Biochemist: A tryptophan near the N terminus stands out at this site, on a strand with charged residues nearby. The target is an anti-sigma factor antagonist from Actinomycetes: MGLWVGSEVFNGWRVVAVVGELDFDTVPMLATRLEEDVTGGWAVLDLGGVTFMTSAGLALLLEWHRRLAEKGGALRIAAPQAQVLRLFALADVVHVLDVRGTTQEACG

The starting binder is an antibody Fv: VH: QVQLQESGPGLVKPSETLSLTCTVSGFSVSDYDLHWVRQAPGKGLEWLGVIYPGGSTYYNTPFTSRLTISVDTSKNQFSLKLSSVTAADTAVYYCARQGTRYFDHWGQGTLVTVSS VL: EIVLTQSPDFQSVTPKEKVTITCRASQSIGNSLHWYQQKPDQSPKLLIKHGDELQSGIPSRFSGSGSGTDFTLTINSLEAEDAATYYCQQQASYPFTFGQGTKLEIK

The two are predicted to dock like this:
Amino acid sequence: MGLWVGSEVFNGWRVVAVVGELDFDTVPMLATRLEEDVTGGWAVLDLGGVTFMTSAGLALLLEWHRRLAEKGGALRIAAPQAQVLRLFALADVVHVLDVRGTTQEACG
Amino acid sequence: QVQLQESGPGLVKPSETLSLTCTVSGFSVSDYDLHWVRQAPGKGLEWLGVIYPGGSTYYNTPFTSRLTISVDTSKNQFSLKLSSVTAADTAVYYCARQGTRYFDHWGQGTLVTVSS
Amino acid sequence: EIVLTQSPDFQSVTPKEKVTITCRASQSIGNSLHWYQQKPDQSPKLLIKHGDELQSGIPSRFSGSGSGTDFTLTINSLEAEDAATYYCQQQASYPFTFGQGTKLEIK
């Protein structure tokens, strides 16, 4: 089971799309793409293709949230599936991560 | 307007290197994942590989030893080189842009024939 | 790698009829399945993305359904201009792969 990461720019936001399972074994691929592709302060992670996420994946999201906030920008999360939202709720980070229903809404 | 256009020699000799360029307009090559896909005459589509905004690449397994995808940001172009070609590499070659999780724009394609 | 098997390979169809094309993935791909139309000497044209989302500018007689392993492209009330080859494509994991194609001809 693989992970792939795609990237585009929409409405001034760097949109990074993630497809597959985010766990200890796959998180390094996303981390590498974020380091390479997110050079400005405004990014959206589109999680619409993420079927499963562990705490390793969540830790990476929180790190990038903090990093972009320190630059005066923002990280937004688009289209997480129900199981990923449940992880956010269990970790008590729903109020920390800026979650939007669609990528278009997240780039607004 | 978003446009992609393939260019390069239409005839390549066996054992030589196939070299193609995709010239894009309406967007920057540094903003999108950019792909090459080919289609042998009368056959289906075959994904070859991708180049990312940061310059890293990922190639389909059969091509890892022969394929190079590169980008020239100053010309807003990306390129394909396929070394040691044979008749099996005869195909229409397409460049494609990836939007969010799908290919949103394709070039018109260019036929490359590998023949003596 | 993920193999996509389309059915049928070929179909000759009367205008105004409903056409159904299936695509089966060798493993679950969620909704990461896209449908393309390709006419002779043209590049592929995206019809349906993410299994069931109609691409902007595509006529509403086209629709998609399915998730996981079994997907369907439907053309309601076929028109002569719909004669083409149709491909499904997965973007769930590398390498990205295409089905073998379904050629539609008009009787």
């Amino acid at each position: 089971m693989g992970l792939w990461v795609g990237s585009e720019v929409f409405n001034g936001w760097r949109v990074v799309a993630v497809v597959g399972e985010l766990d200890f074994d796959t998180v390094p691929m996303l981390a590498t793409r974020l380091e390479e592709d997110v050079t400005g302060g405004w990014a959206v992670l589109d999680l619409g293709g993420v079927t499963f996420m562990t705490s390793a994946g969540l830790a990476l999201l929180l790190e990038w949230h903090r990093r972009l906030a320190e630059k005066g920008g923002a990280l937004r999360i688009a289209a997480p599936q129900a199981q990923v939202l449940r992880l956010f709720a269990l970790a008590d980070v729903v109020h920390v991560l800026d979650v939007r229903g669609t990528t278009q809404e997240a780039c607004g | 307007q978003v446009q992609l256009q393939e260019s390069g020699p239409g005839l390549v000799k066996p054992s030589e290197t196939l070299s193609l360029t995709c010239t894009v307009s309406g967007f920057s090559v540094s903003d999108y994942d950019l792909h090459w896909v080919r289609q042998a005459p009368g056959k289906g589509l075959e994904w070859l590989g991708v180049i990312y905004p940061g310059g890293s690449t990922y190639y389909n397994t059969p091509f890892t030893s022969r394929l190079t995808i590169s980008v020239d940001t100053s010309k807003n172009q990306f390129s394909l080189k396929l070394s040691s070609v044979t008749a099996a590499d005869t195909a229409v070659y397409y460049c494609a842009r990836q939007g969010t999780r799908y290919f949103d724009h394709w070039g018109q394609g260019t036929l490359v024939t590998v023949s003596s | 790698e993920i193999v996509l098997t389309q059915s049928p390979d070929f179909q000759s169809v009367t205008p105004k009829e409903k056409v159904t094309i299936t695509c089966r993935a060798s493993q679950s791909i969620g909704n990461s399945l896209h449908w393309y139309q390709q006419k002779p000497d043209q590049s592929p044209k995206l019809l349906i993305k993410h299994g069931d989302e109609l691409q902007s500018g595509i006529p509403s007689r086209f629709s998609g359904s399915g998730s996981g392993t079994d997907f369907t492209l439907t053309i309601n009330s076929l028109e002569a201009e719909d004669a083409a080859t149709y491909y499904c494509q997965q973007q769930a994991s590398y390498p990205f792969t295409f089905g073998q194609g379904t050629k539609l001809e008009i009787k």

How does it sit on the target?

Structural biologist: All the structures are computed, and each mutation's effect is inferred from a prediction rather than measured. Numbering is sequential along each chain. Target Trp4 lies against VH Gln98 and VL Gln91, Tyr94 and Phe96. CDR-H1 follows the target strand from Gly6 to Val9, with salt bridges from VH Asp31 and Asp33 to target Arg14 and Arg33, respectively. This is the template unless a candidate improves on it.

Biochemist: What does VH Y52W do?

Structural biologist: The modelled interaction gets much weaker. Tyr52, in CDR-H2, rests against target Arg33, whereas the tryptophan candidate cannot be placed reliably. The larger ring may not fit beside that arginine.

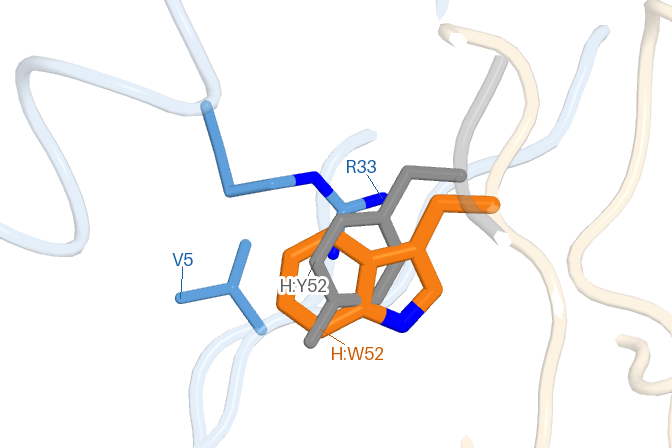
VH Y52W near target Val5 and Arg33, with the old side chain gray, the new one orange and target residues blue. Dashes in these pictures mark polar contacts in a single prediction; a bond that most other predictions lack is treated as absent in the text.

Biochemist: And VH G99N?

Structural biologist: A large predicted loss. Gly99, in CDR-H3, only grazes target Glu8, and asparagine leaves no dependable pose. The loop may need glycine's small size or backbone freedom.

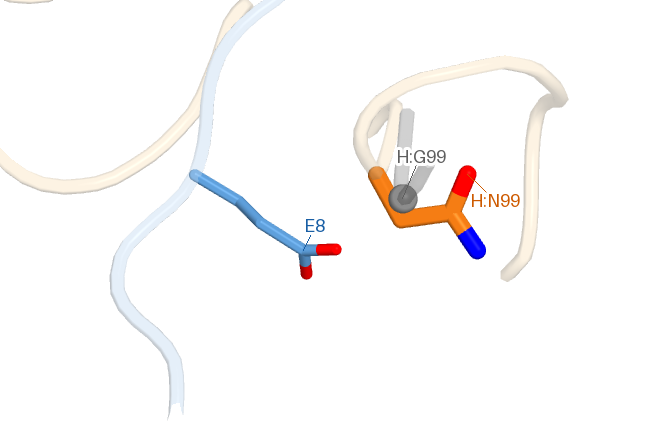
VH G99N beside target Glu8.

Biochemist: What about VH Y52W, Q98R and R101Q together?

Structural biologist: The modelled interaction is far weaker, with no trustworthy arrangement. In the template, VH Tyr52 meets target Arg33, VH Gln98 meets target Trp4, and VH Arg101 lies across target Ala17, Val19 and Gly48. Y52W is damaging alone, so this says little about the other mutations.

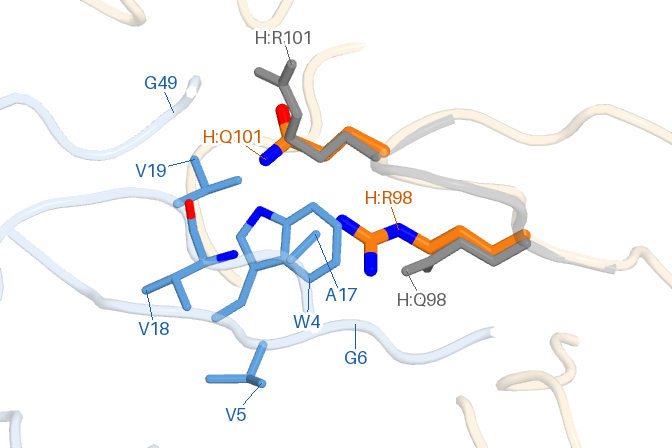
VH R101Q and Q98R laid onto the template's pose, near target Trp4, Ala17 and Val19.

Biochemist: How does VH P53H fare?

Structural biologist: It gives a predicted loss. Pro53, in CDR-H2, sits against target Ser7. Histidine hydrogen-bonds to target Ser7 and Asp37 and contacts Arg14. However, VH Asp33 loses its contact with target Gly6 and its backbone pairing with Ser7, and VH Thr100 loses a hydrogen bond to target Glu8. The new bonds seem not to repay that disruption.

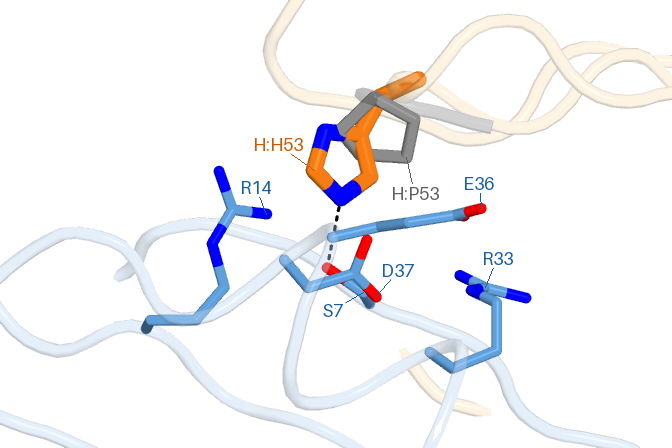
VH P53H among target Ser7, Arg14 and Asp37.

Biochemist: What happens with VL S93R?

Structural biologist: The prediction is essentially unchanged, so the template stays. Ser93, in CDR-L3, skims target Gly2 and Trp4. Arginine also brushes target Met1, but its length and charge find no firm partner.

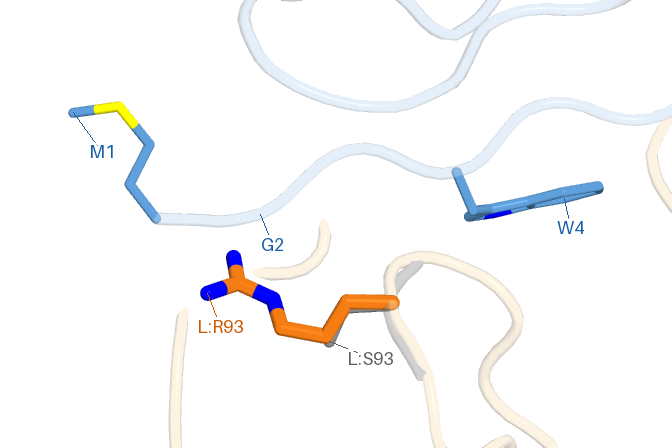
VL S93R near target Met1, Gly2 and Trp4.

Biochemist: What comes of VH Y52D?

Structural biologist: The modelled interaction weakens sharply. Aspartate might seem a natural partner for target Arg33, but once it replaces the tyrosine ring, the binder's position becomes uncertain. Target Glu36 and Asp37 lie on the same helix, so a negative charge may be unwelcome here.

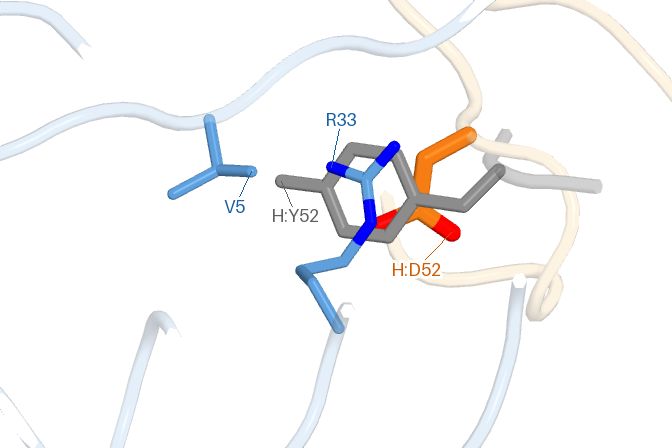
VH Y52D near target Val5 and Arg33.

Biochemist: And VL S32D?

Structural biologist: The modelled interaction holds about level, and the mutation is not kept. Ser32, in CDR-L1, lightly touches target Val19, and aspartate adds only a glancing contact with Gly49. VH Asp104 no longer sits close to the like-charged target Glu8, without evident benefit.

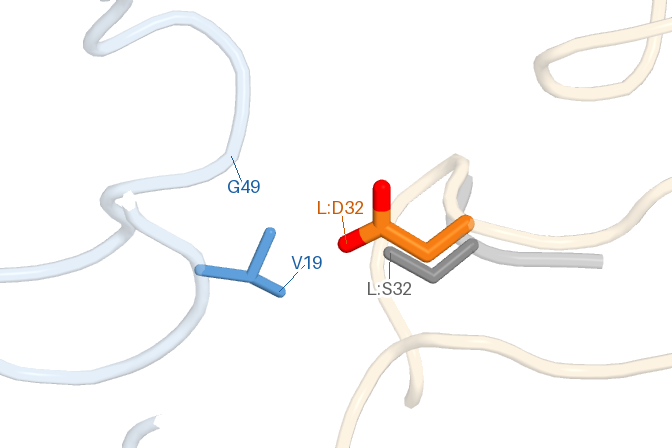
VL S32D near target Val19 and Gly49.

Biochemist: Suppose VH D31S, D33L and R101Y are combined?

Structural biologist: The predicted loss is large, and no reliable complex emerges. The candidate removes the carboxylates that pair with target Arg14 and Arg33, and puts a rigid ring in place of the flexible side chain over target Ala17, Val19 and Gly48. Lost charge pairing is a plausible cause, but it is not isolated.

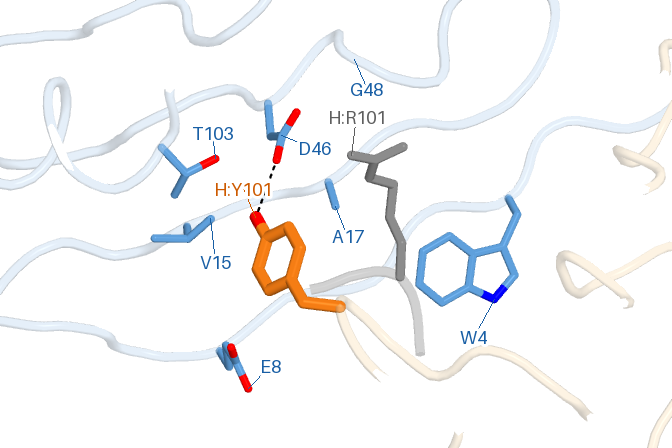
VH R101Y near target Trp4, Ala17, Asp46 and Gly48.

Biochemist: How about VH D31I and Y52P with VL F96N?

Structural biologist: That makes the modelled interaction much weaker, and the pose is unresolved. Isoleucine cannot reproduce the salt bridge from VH Asp31 to target Arg14, proline replaces the ring against target Arg33 and constrains the backbone, and asparagine takes an aromatic partner away from target Trp4. Any of these could contribute.

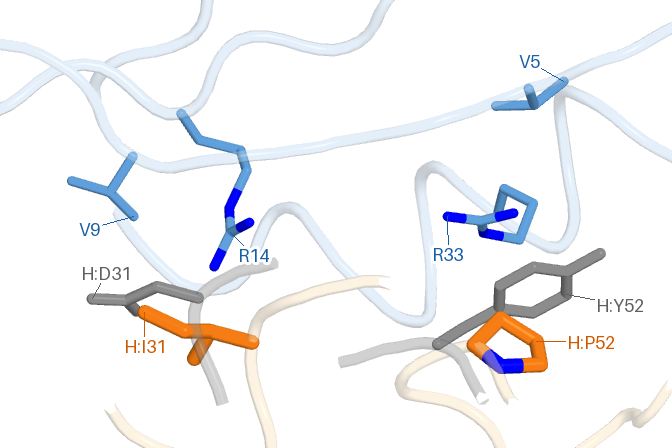
VH D31I and Y52P near target Val9, Arg14 and Arg33.

Biochemist: And VH D33H and T100Y with VL F96V?

Structural biologist: Another large predicted loss, with no settled placement. In the template, VH Asp33 pairs with target Arg33, VH Thr100 hydrogen-bonds to target Glu8 and rests on Asp46, and VL Phe96 meets target Trp4. Histidine removes the negative charge, tyrosine may crowd its site, and valine has less reach than phenylalanine. Their shares cannot be separated.

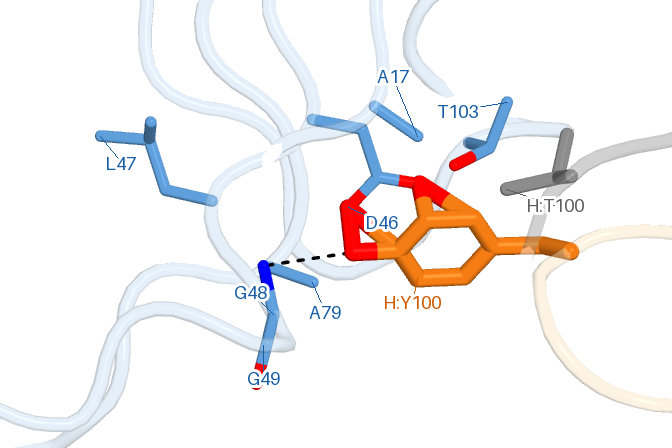
VH T100Y near target Ala17, Asp46 and Gly48.

Biochemist: What does VH G99K do?

Structural biologist: The modelled interaction gets far weaker. Lysine could in principle pair with target Glu8, which the glycine just brushes, but no credible pose appears. Since asparagine also fails here, room or loop shape probably matters more than charge.

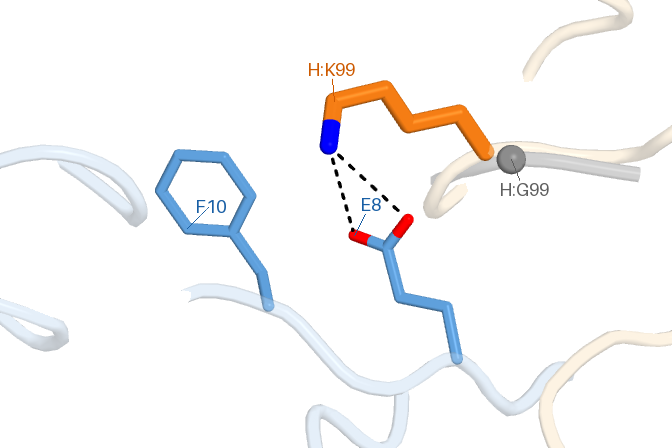
VH G99K near target Glu8 and Phe10.

Biochemist: What of VH Y32S and G99D with VL F96W?

Structural biologist: They bring a large predicted loss and leave the complex ill-defined. Serine removes the VH Tyr32 side chain, which lies on target Glu8 and hydrogen-bonds to the backbone of Val9. Aspartate puts an acid near that same glutamate, and tryptophan enlarges the ring against target Trp4. Replacing VH Gly99 may be enough to explain the result, so the other positions are hard to judge.

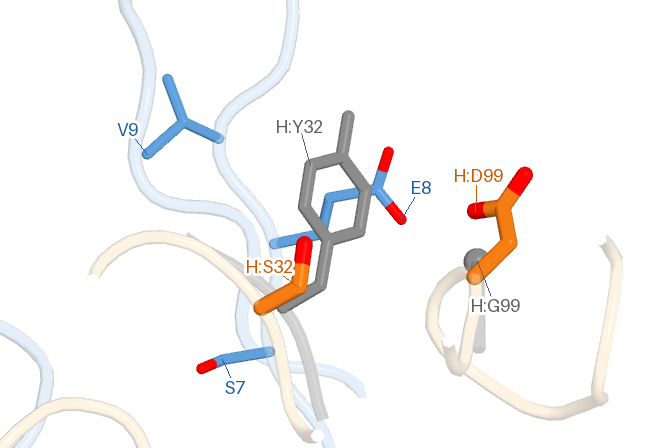
VH Y32S and G99D along target Ser7, Glu8 and Val9.

Biochemist: How does VL A92F fare?

Structural biologist: The modelled interaction gets stronger, and this candidate becomes the template. Ala92, in CDR-L3, only skims target Gly2, Trp4 and Val19. Phenylalanine lies against target Gly20, and its backbone hydrogen-bonds to target Trp4. The larger hydrophobic side chain probably covers surface that alanine leaves open.

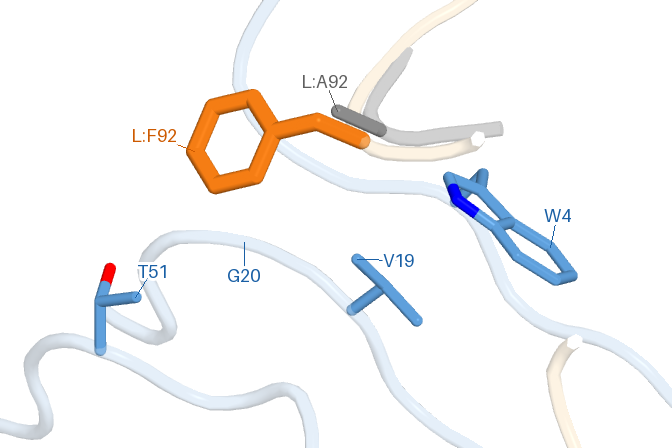
VL A92F near target Trp4, Val19 and Gly20.

Biochemist: And VH Y32P?

Structural biologist: A predicted gain, so it joins VL A92F in the template. Proline keeps the contact with target Glu8 but gives up tyrosine's hydrogen bond to the backbone of target Val9, and VH Asp31 loses its backbone pairing with that valine too. The contacts do not explain the gain. Proline may hold CDR-H1 in a favorable shape, but that is conjecture.

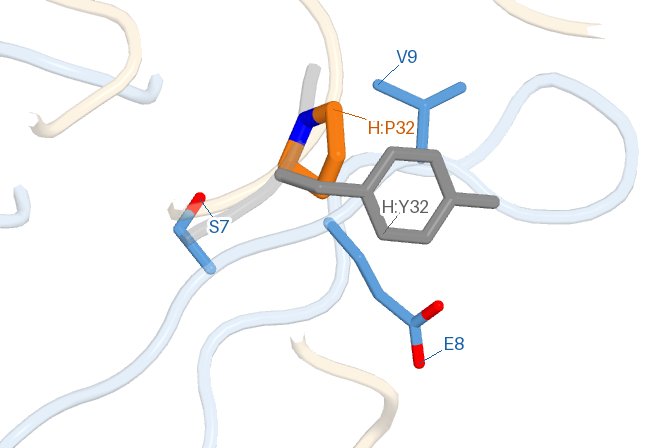
VH Y32P along target Ser7, Glu8 and Val9.

Biochemist: What about VH S30T, Y52T and T100V together?

Structural biologist: The modelled interaction strengthens, and all three enter the template. VH Ser30 only grazes target Arg14, whereas Thr30 hydrogen-bonds to it through the backbone. VH Thr52 keeps the contact with target Arg33 using a small, neutral side chain. VH Val100, similar in shape to threonine but lacking its hydroxyl, stays against target Asp46 and loses the hydrogen bonds to Glu8.

Elsewhere, target Trp4 gains a contact from VH Arg101 and a hydrogen bond from VL Tyr94, while losing the backbone bond from VL Gln91. VL Phe92 also leaves target Gly20. The interface seems to resettle as a whole, and no single mutation can take the credit.

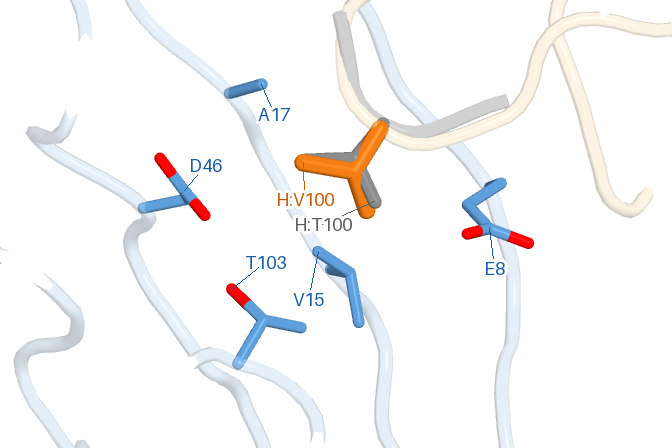
VH T100V near target Glu8, Val15, Ala17 and Asp46.

Biochemist: What happens with VH G54R, S56Y and R101D?

Structural biologist: The predicted loss is large, and the binder adopts a different pose. VH Gly54 and Ser56 lightly touch target Glu36 and Asp37 between them, and their bulkier replacements find no stable partner. In the template, VH Arg101 spans target Trp4, Ala17, Val19 and Gly48 and forms a salt bridge with Asp46; aspartate merely brushes target Thr39. Shortening that side chain and reversing its charge is a likely cause, though the other mutations may contribute.

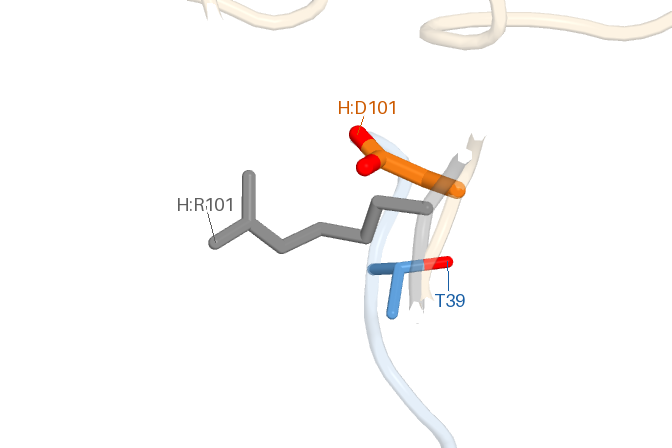
VH R101D near target Thr39, with the template laid onto the candidate's pose.

Biochemist: And VH P32Y, T52D and V100T?

Structural biologist: The modelled interaction becomes much weaker. VH Tyr32 recovers its hydrogen bond to the backbone of target Val9, and VH Thr100 its backbone bond to target Glu8. VH Asp52 forms a salt bridge with target Arg33 but sits close to Glu36. Meanwhile, VH Asp31 loses its backbone bond to target Arg14, and VH Asp33 its hydrogen bonds to target Ser7. Repulsion at position 52 would agree with the Y52D result, although the two reversions may also cost something.

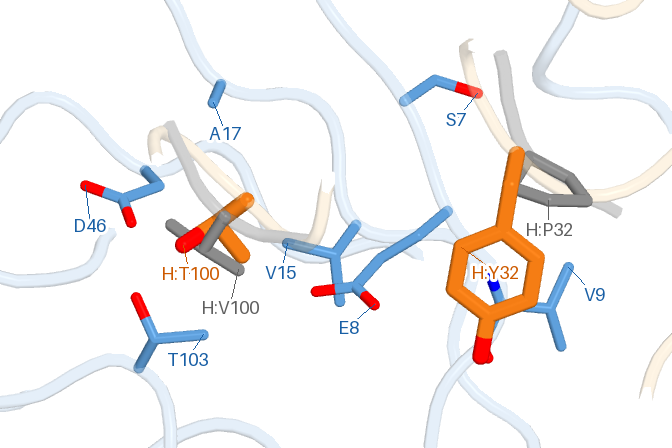
VH V100T and P32Y near target Glu8, Val9 and Asp46.

Biochemist: Which design comes out best overall?

Structural biologist: The one carrying VL A92F with VH S30T, Y32P, Y52T and T100V. Its modelled interaction is far stronger than the starting design's, and its interface is predicted with confidence, though whether it really binds is unknown. Its sequence is: VH: QVQLQESGPGLVKPSETLSLTCTVSGFSVTDPDLHWVRQAPGKGLEWLGVITPGGSTYYNTPFTSRLTISVDTSKNQFSLKLSSVTAADTAVYYCARQGVRYFDHWGQGTLVTVSS VL: EIVLTQSPDFQSVTPKEKVTITCRASQSIGNSLHWYQQKPDQSPKLLIKHGDELQSGIPSRFSGSGSGTDFTLTINSLEAEDAATYYCQQQFSYPFTFGQGTKLEIK

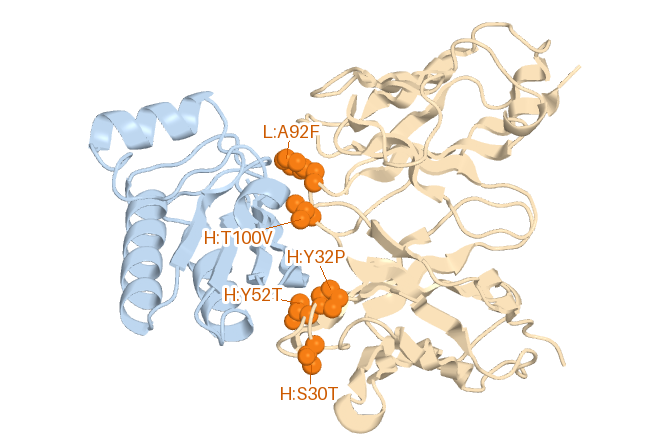
The whole final complex, with the target pale blue, the binder pale orange and side chains that differ from the start as orange spheres.

Biochemist: So what does this target want from a binder?

Structural biologist: The predictions favor surrounding target Trp4 with the aromatic VL Tyr94 and Phe96 and the long VH Gln98 and Arg101, the last also pairing with target Asp46. A large hydrophobic residue at VL 92 helps beside target Val19. Along the target strand, they favor keeping VH Asp31 against Val9 and Arg14, and VH Asp33 bonded to Ser7 and Arg33, with prolines at VH 32 and 53 and glycine at VH 99. Threonines at VH 30 and 52 and valine at VH 100 are supported only as a set.

They disfavor tryptophan or aspartate at VH 52, histidine at VH 53, side chains at VH 99 and probably an acid at VH 101. The charges added at VL 32 and 93 bring no clear benefit, and new polar contacts do not appear to pay when VH Asp33 loses its backbone pairing with target Ser7.